The target is cytochrome c, class IC, from Pseudomonadota.

Target sequence: MIKRSLLLSLLLVAGGLHAQDQAAPDLAKAKQTAETICAGCHGADGNSPAPTFPKLAGQHADYVAKQLRNFKASGDKPAERANPIMGGMVAALDENDMKALGLYFASQTQKPDASKSPELAKLGQNIWRAGIPAKNVPACAGCHGPTGAGVPALFPRIGGQYADYTEAQLKAFRDGGRKNDPALMMQTIALKLTDPEMKAVADYAAGLH

Starting binder sequence: MLDFRKYSRDELEEMGLEALRQVAASDASKEEQNRFIIAQHRFFNAVAKYGYDKTPETYKELEKKYKEMMAEFNKILLR

Computed backbone of the complex, before any changes:
Amino acid sequence: MIKRSLLLSLLLVAGGLHAQDQAAPDLAKAKQTAETICAGCHGADGNSPAPTFPKLAGQHADYVAKQLRNFKASGDKPAERANPIMGGMVAALDENDMKALGLYFASQTQKPDASKSPELAKLGQNIWRAGIPAKNVPACAGCHGPTGAGVPALFPRIGGQYADYTEAQLKAFRDGGRKNDPALMMQTIALKLTDPEMKAVADYAAGLH
Amino acid sequence: MLDFRKYSRDELEEMGLEALRQVAASDASKEEQNRFIIAQHRFFNAVAKYGYDKTPETYKELEKKYKEMMAEFNKILLR
């Protein structure tokens, strides 16, 4: 509405310098890497064929690059997002590879999944749009947007993602198996969700596009 | 100060999301980003509570959390 647009304009006027100083990444190499190394699990275009492997198609480029960096161990430091499979896949990638793969998958069109349970979707929609105020769980839409599109660099697209993958990530954040969330924000939220609530929002999010 | 009674929940959330987009596109350090994200989370909690139960107490908390989020935003974007 007009008031919302004016407020957004005021925030934009307050903005600072937004520089992108990345070198031109090798997108042809990234496409080849995606079609050979990544494709077995994620699909050549990032539309994973199985719910255990996330869709990468249409994901924000900087988010993809960040996850690739976070899977990779660095010197004597363990990976920020340890995973035996992805740790092996990223071991030979350098920073330019990771940026180029991020751009490659971001350029792809997601084939969204669907909600599989109308009952779960109703509960999930309520949590997504209204949160759980009694537990200090804000609406998921507040950070990920009403369609689950996310915010470049900081919050991933989770709209259209496999429900099984999303539920597994929520459990991993809660249990400390995944700790690479900014400010531990997903862990903070996930600690407040029950298993049925996680399943419900994951099912609802799968149908968002 | 804004009159938050004039805005829907979606509009209040969009204020926080737009601020986040600008922080995300800025040259903010990881520490600056994390402080903003924490303040934004608290603002969104206040939005949810105000949307559920519109009282002077929930309105006052919403106003406080908005100010705190915008203070972190201004440290990043108005430097």

All structures and effects on binding described here come from computational prediction, not from laboratory measurement.

## Round 1: Y7W

Problem: What does Y7W, in a loop near the binder's amino terminus, do to the starting design?

Solution: Predicted affinity decreases. Tyr7 has no lasting contact with the target, yet with the larger tryptophan the binder can no longer be placed reliably. No specific contact explains this. The starting design remains the parent, the best design so far and the basis for the next mutation.

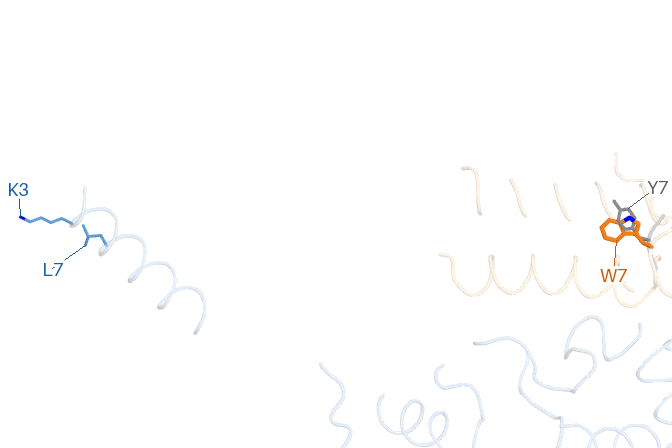
Y7W with target Lys3 and Leu7, showing the old side chain in gray, the new one in orange and target residues in blue. Each close-up shows one of several predicted models, with close polar atoms joined by dashes; the text counts only contacts that most of the models share.

## Round 2: L77I

Problem: Does L77I, which exchanges leucine for its isomer in helix 3, make a difference?

Solution: The mutation is predicted to be neutral. Leu77 only grazes target Gly16, and Ile77 makes no persistent contact, so there is probably little to lose here. The parent is unchanged.

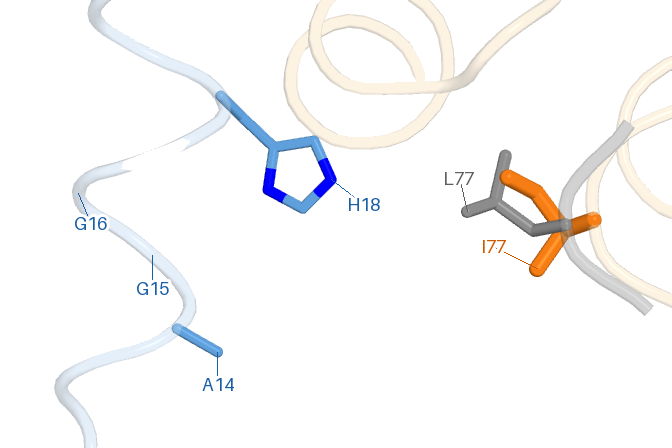
L77I with target Ala14, Gly15, Gly16 and His18.

## Round 3: E14F

Problem: How does the binder respond to E14F, which replaces an acid with an aromatic ring in helix 1?

Solution: Predicted affinity decreases sharply. Glu14 does not consistently touch the target, and the variant's binding position is uncertain. Exposing a hydrophobic ring to water may be unfavorable, but the contacts reveal no cause. Glu14 stays.

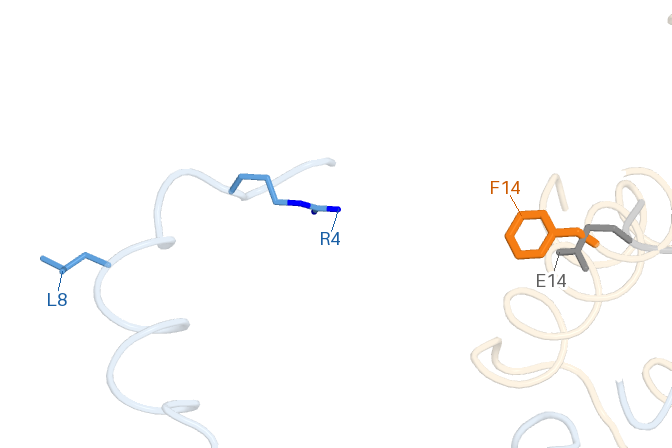
E14F with target Arg4 and Leu8.

## Round 4: E11V

Problem: What follows from E11V, also in helix 1?

Solution: This change is predicted to be deleterious and is dropped. Glu11 has no regular partner on the target, and with Val11 the model finds no convincing arrangement of the complex. Valine's lower helix propensity could contribute, although the contacts cannot confirm that.

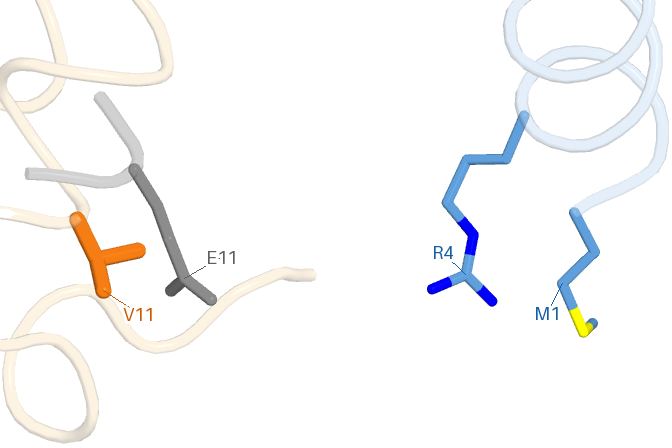
E11V with target Met1 and Arg4.

## Round 5: N45V

Problem: What happens when N45V replaces a polar amide in helix 2 with a small hydrophobic group?

Solution: Predicted affinity increases greatly. Val45 rests against target Asn136 and Pro138, just as Asn45 did. The partners are the same, so the gain may come from chemistry: valine suits the nonpolar proline ring and avoids the cost of stripping water from an amide.

Elsewhere, binder Lys49 gains packing against target Pro133, while binder Glu13 and His41 lose theirs against target Gly142 and Ile189, respectively. The N45V variant becomes the parent.

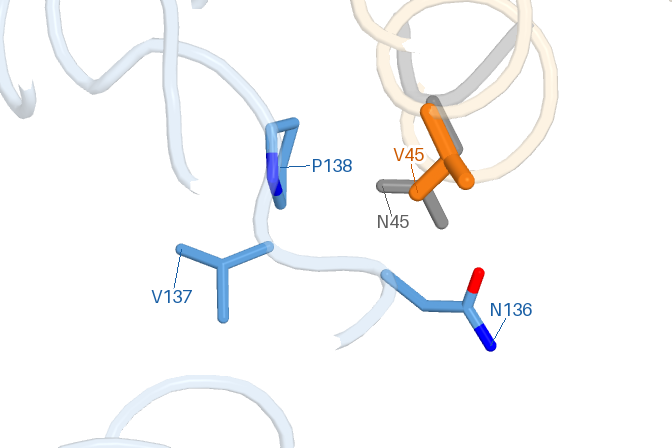
N45V with target Asn136, Val137 and Pro138.

## Round 6: E13L

Problem: With Val45 in place, how does E13L in helix 1 fare?

Solution: It is predicted to be beneficial. In the parent, Glu13 only brushes target Arg129, Ala139 and Ala141, whereas Leu13 settles against target Ala139 and Gly142. These small, uncharged residues probably suit a hydrocarbon side chain better than a carboxylate. Binder Phe44 loses its contact with target Pro138, but the net result makes E13L/N45V the parent.

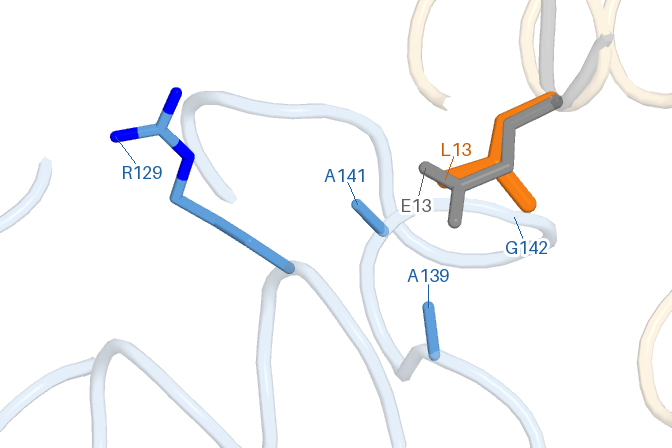
E13L with target Arg129, Ala139, Ala141 and Gly142.

## Round 7: A24M

Problem: Does lengthening a helix 1 side chain through A24M matter?

Solution: Predicted affinity stays about the same. Ala24 touches target Leu154, and Met24 also reaches target Val151 and Phe155, while binder Ile37 picks up target Pro182. The cost of ordering a flexible methionine may offset the added packing. The parent keeps Ala24.

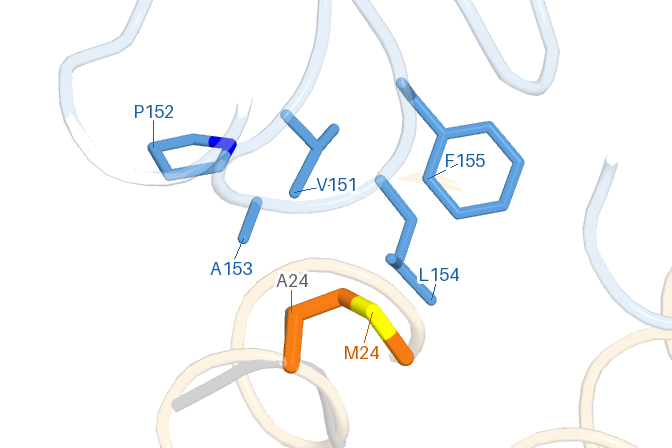
A24M with target Val151, Pro152, Ala153, Leu154 and Phe155.

## Round 8: K65R

Problem: What is the effect of K65R, a swap of basic residues in helix 3?

Solution: The swap is predicted to be neutral and is not retained. Neither side chain engages the target in a sustained way, and the positive charge is preserved, so the interface presumably experiences little change.

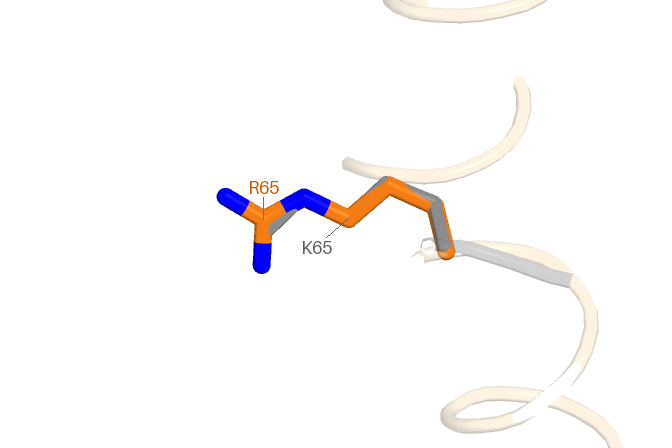
K65R, with no target residue near enough to draw.

## Round 9: F44L

Problem: What comes of F44L, which trades an aromatic ring in helix 2 for a smaller aliphatic side chain?

Solution: Predicted affinity increases. Phe44 lies against target Gly142 and Cys143, and Leu44 keeps only the Gly142 contact. However, binder Gln40, one helical turn away, gains a hydrogen bond to the backbone of target Gly142. The smaller side chain may leave room for that bond to form. E13L/F44L/N45V is now the parent.

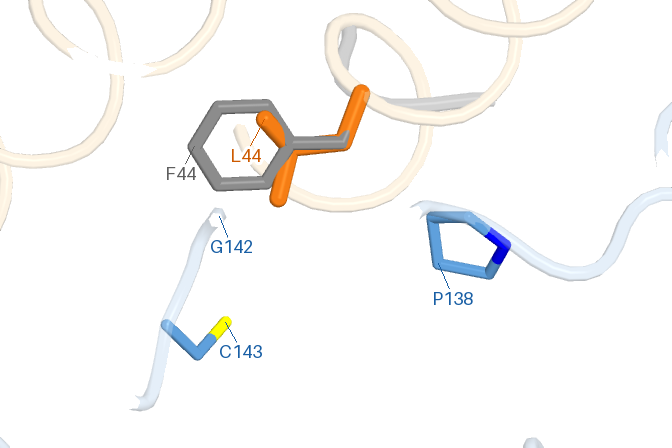
F44L with target Pro138, Gly142 and Cys143.

## Round 10: Y52R

Problem: How does Y52R, which adds a positive charge at the end of helix 2, compare with the parent?

Solution: There is essentially no change in predicted affinity. Both Tyr52 and Arg52 lean on target Pro133, which binder Ala48 also touches in the variant. Arginine's long side chain can plausibly stand in for the ring as a packing surface. Tyr52 is kept.

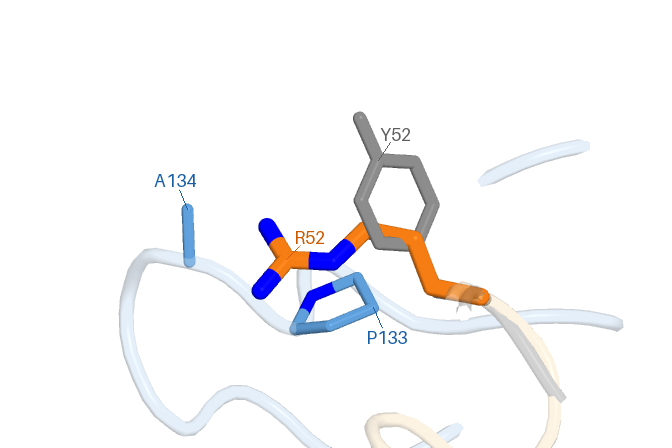
Y52R with target Pro133 and Ala134.

## Round 11: I37L

Problem: Does moving a side-chain branch with I37L, in helix 2, alter the prediction?

Solution: The mutation is predicted to be neutral. Ile37 contacts target Phe155, Ala183 and Met185, while Leu37 keeps the first two and exchanges Met185 for Pro182. Binder Gln33 and His41 gain packing against target Leu154 and Ile189, respectively, but binder Asn34 loses its hydrogen bond to the target's Ala183 backbone. Gains and losses appear to balance, and Ile37 stays.

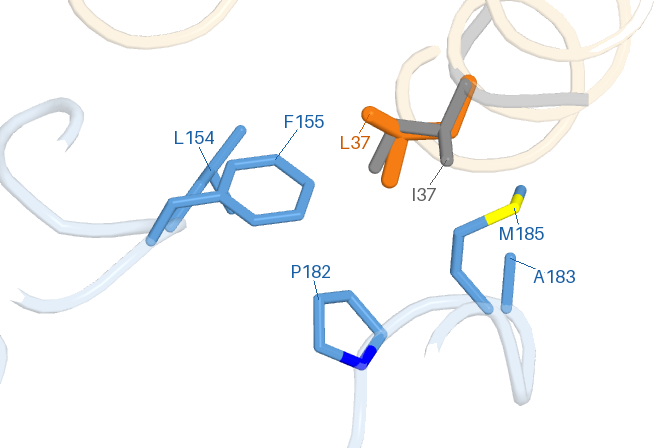
I37L with target Leu154, Phe155, Pro182, Ala183 and Met185.

## Round 12: I37R

Problem: What if the same position takes a charged residue, through I37R?

Solution: This is predicted to be strongly deleterious. Arg37 gives up isoleucine's contacts with target Phe155, Ala183 and Met185 and finds no stable replacement. Binder Leu20 also parts from target Val151, binder Ala24 from target Leu154, and binder Asn34 loses its hydrogen bond to target Ala183.

Since the neutral I37L loses that bond too, the likelier cause is a long, charged group disrupting a hydrophobic patch. The mutation is discarded.

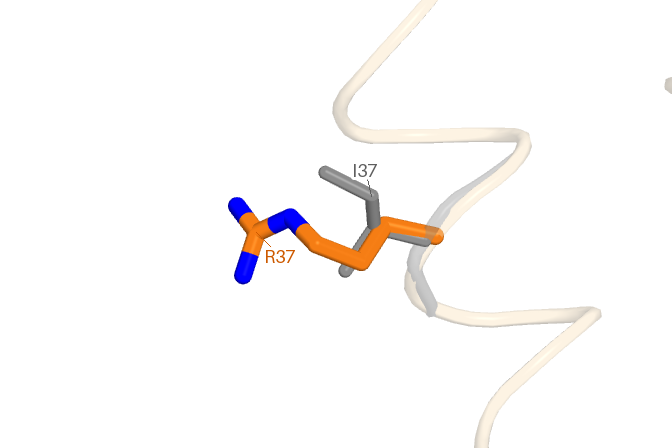
I37R, with the parent overlaid on the variant's pose and no target residue near enough to draw.

## Round 13: D53K

Problem: What does the charge reversal D53K do in the loop after helix 2?

Solution: Predicted affinity holds roughly level. Neither Asp53 nor Lys53 maintains contact with the target, which suggests that the sign of the charge matters little here. The parent stands.

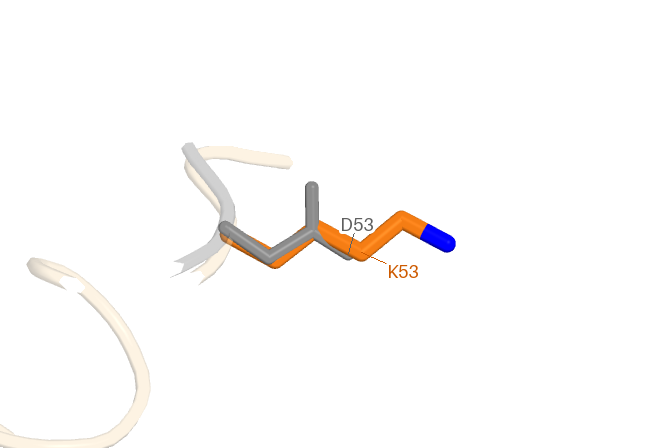
D53K, with no target residue within drawing distance.

## Round 14: R9M

Problem: How does the design fare when R9M removes a positive charge early in helix 1?

Solution: The change is predicted to be neutral. Arg9 packs against target Arg129 and Ala130 and hydrogen bonds to the Arg129 backbone, but it also sits near that residue's positive charge. Met9 retains none of these interactions, while binder Leu44 gains contact with target Pro138. Relief from repulsion, along with this new packing, may compensate for the losses. The parent keeps Arg9.

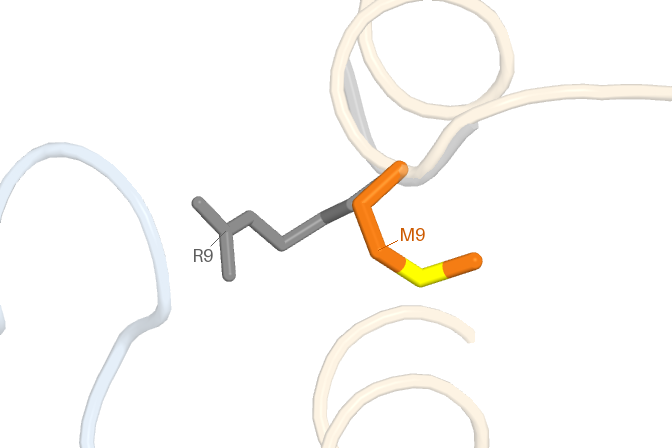
R9M, with the parent superimposed on the variant's pose and no target residue close enough to show.

## Round 15: L20K

Problem: What results from L20K, which puts a lysine into helix 1?

Solution: Predicted affinity decreases steeply. Leu20 nestles among target Cys143, Val151 and Phe155, whereas the Lys20 variant has no well-defined placement on the target. Burying a charged amine among these nonpolar side chains would probably be costly. Leu20 is retained.

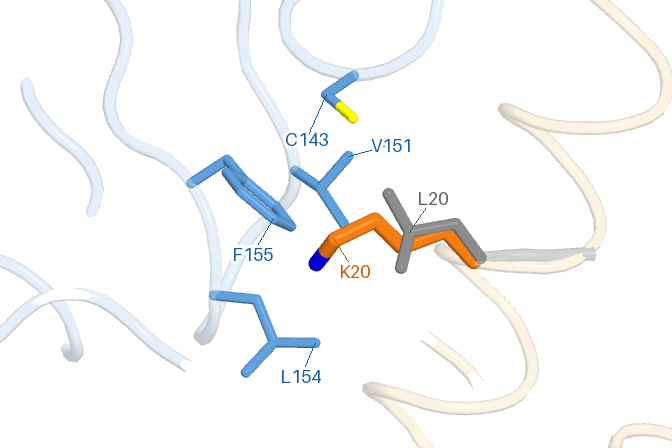
L20K, with the variant overlaid on the parent's pose beside target Cys143, Val151, Leu154 and Phe155.

## Round 16: A24G

Problem: Does removing a methyl group from helix 1 with A24G have an effect?

Solution: Predicted affinity is about unchanged. Ala24 packs against target Leu154, while Gly24 only skims target Pro152, Ala153 and Leu154. Binder Leu20 now reaches target Leu154, perhaps making up for the missing methyl group. The mutation is not carried forward.

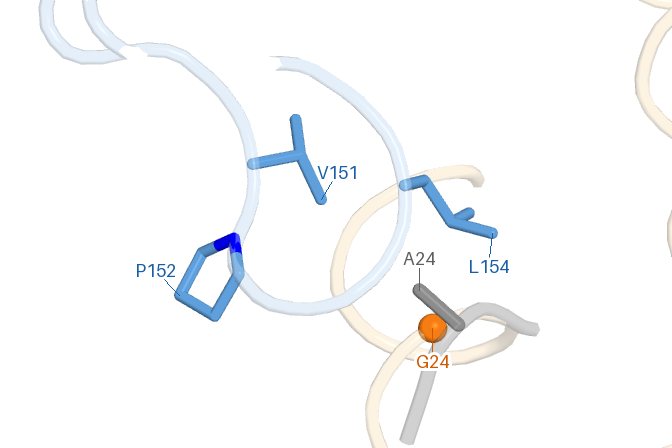
A24G with target Val151, Pro152 and Leu154.

## The resulting design

The best design overall is E13L/F44L/N45V. Its predicted affinity is far higher than that of the starting binder, and its interface is modelled with confidence.

Final binder sequence: MLDFRKYSRDELLEMGLEALRQVAASDASKEEQNRFIIAQHRFLVAVAKYGYDKTPETYKELEKKYKEMMAEFNKILLR

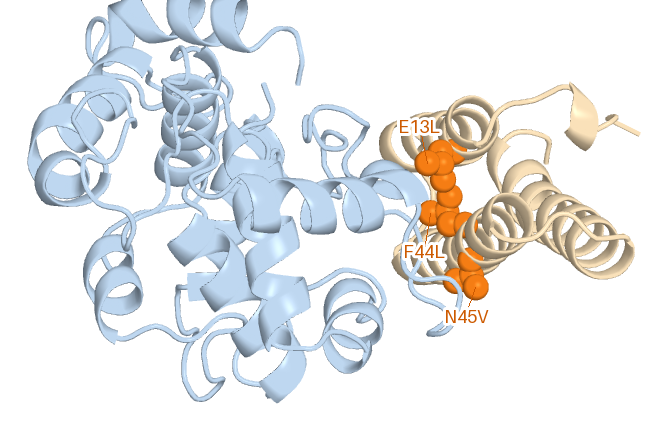
The whole final complex, with the target in pale blue, the binder in pale orange and the E13L/F44L/N45V side chains as orange spheres.

## What this target wants from a binder

The predictions favor a largely hydrophobic face on helices 1 and 2, laid mostly against the target's loops. They prefer valine to asparagine at binder position 45, beside target Asn136 and Pro138, and leucine to glutamate at position 13, beside target Ala139. At position 44, over target Gly142, leucine is favored above the bulkier phenylalanine. The patch around target Phe155 calls for aliphatic side chains too: leucine at binder position 20, and isoleucine or leucine at 37.

Modelled hydrogen bonds accompany this packing, from binder Asn34 and Gln40 to the backbones of target Ala183 and Gly142, and from binder Lys49 to target Asn136. Binder Asp10 forms a salt bridge with target Arg129. None of these binder residues is mutated here, so their individual value is uncertain.

Binder positions 9, 24 and 52 touch the target but tolerate the replacements tried, and extra contacts alone need not raise predicted affinity. The predictions argue against positive charge at positions 20 and 37. They also disfavor tryptophan at 7, valine at 11 and phenylalanine at 14, even though the original residues there have no lasting contact with the target.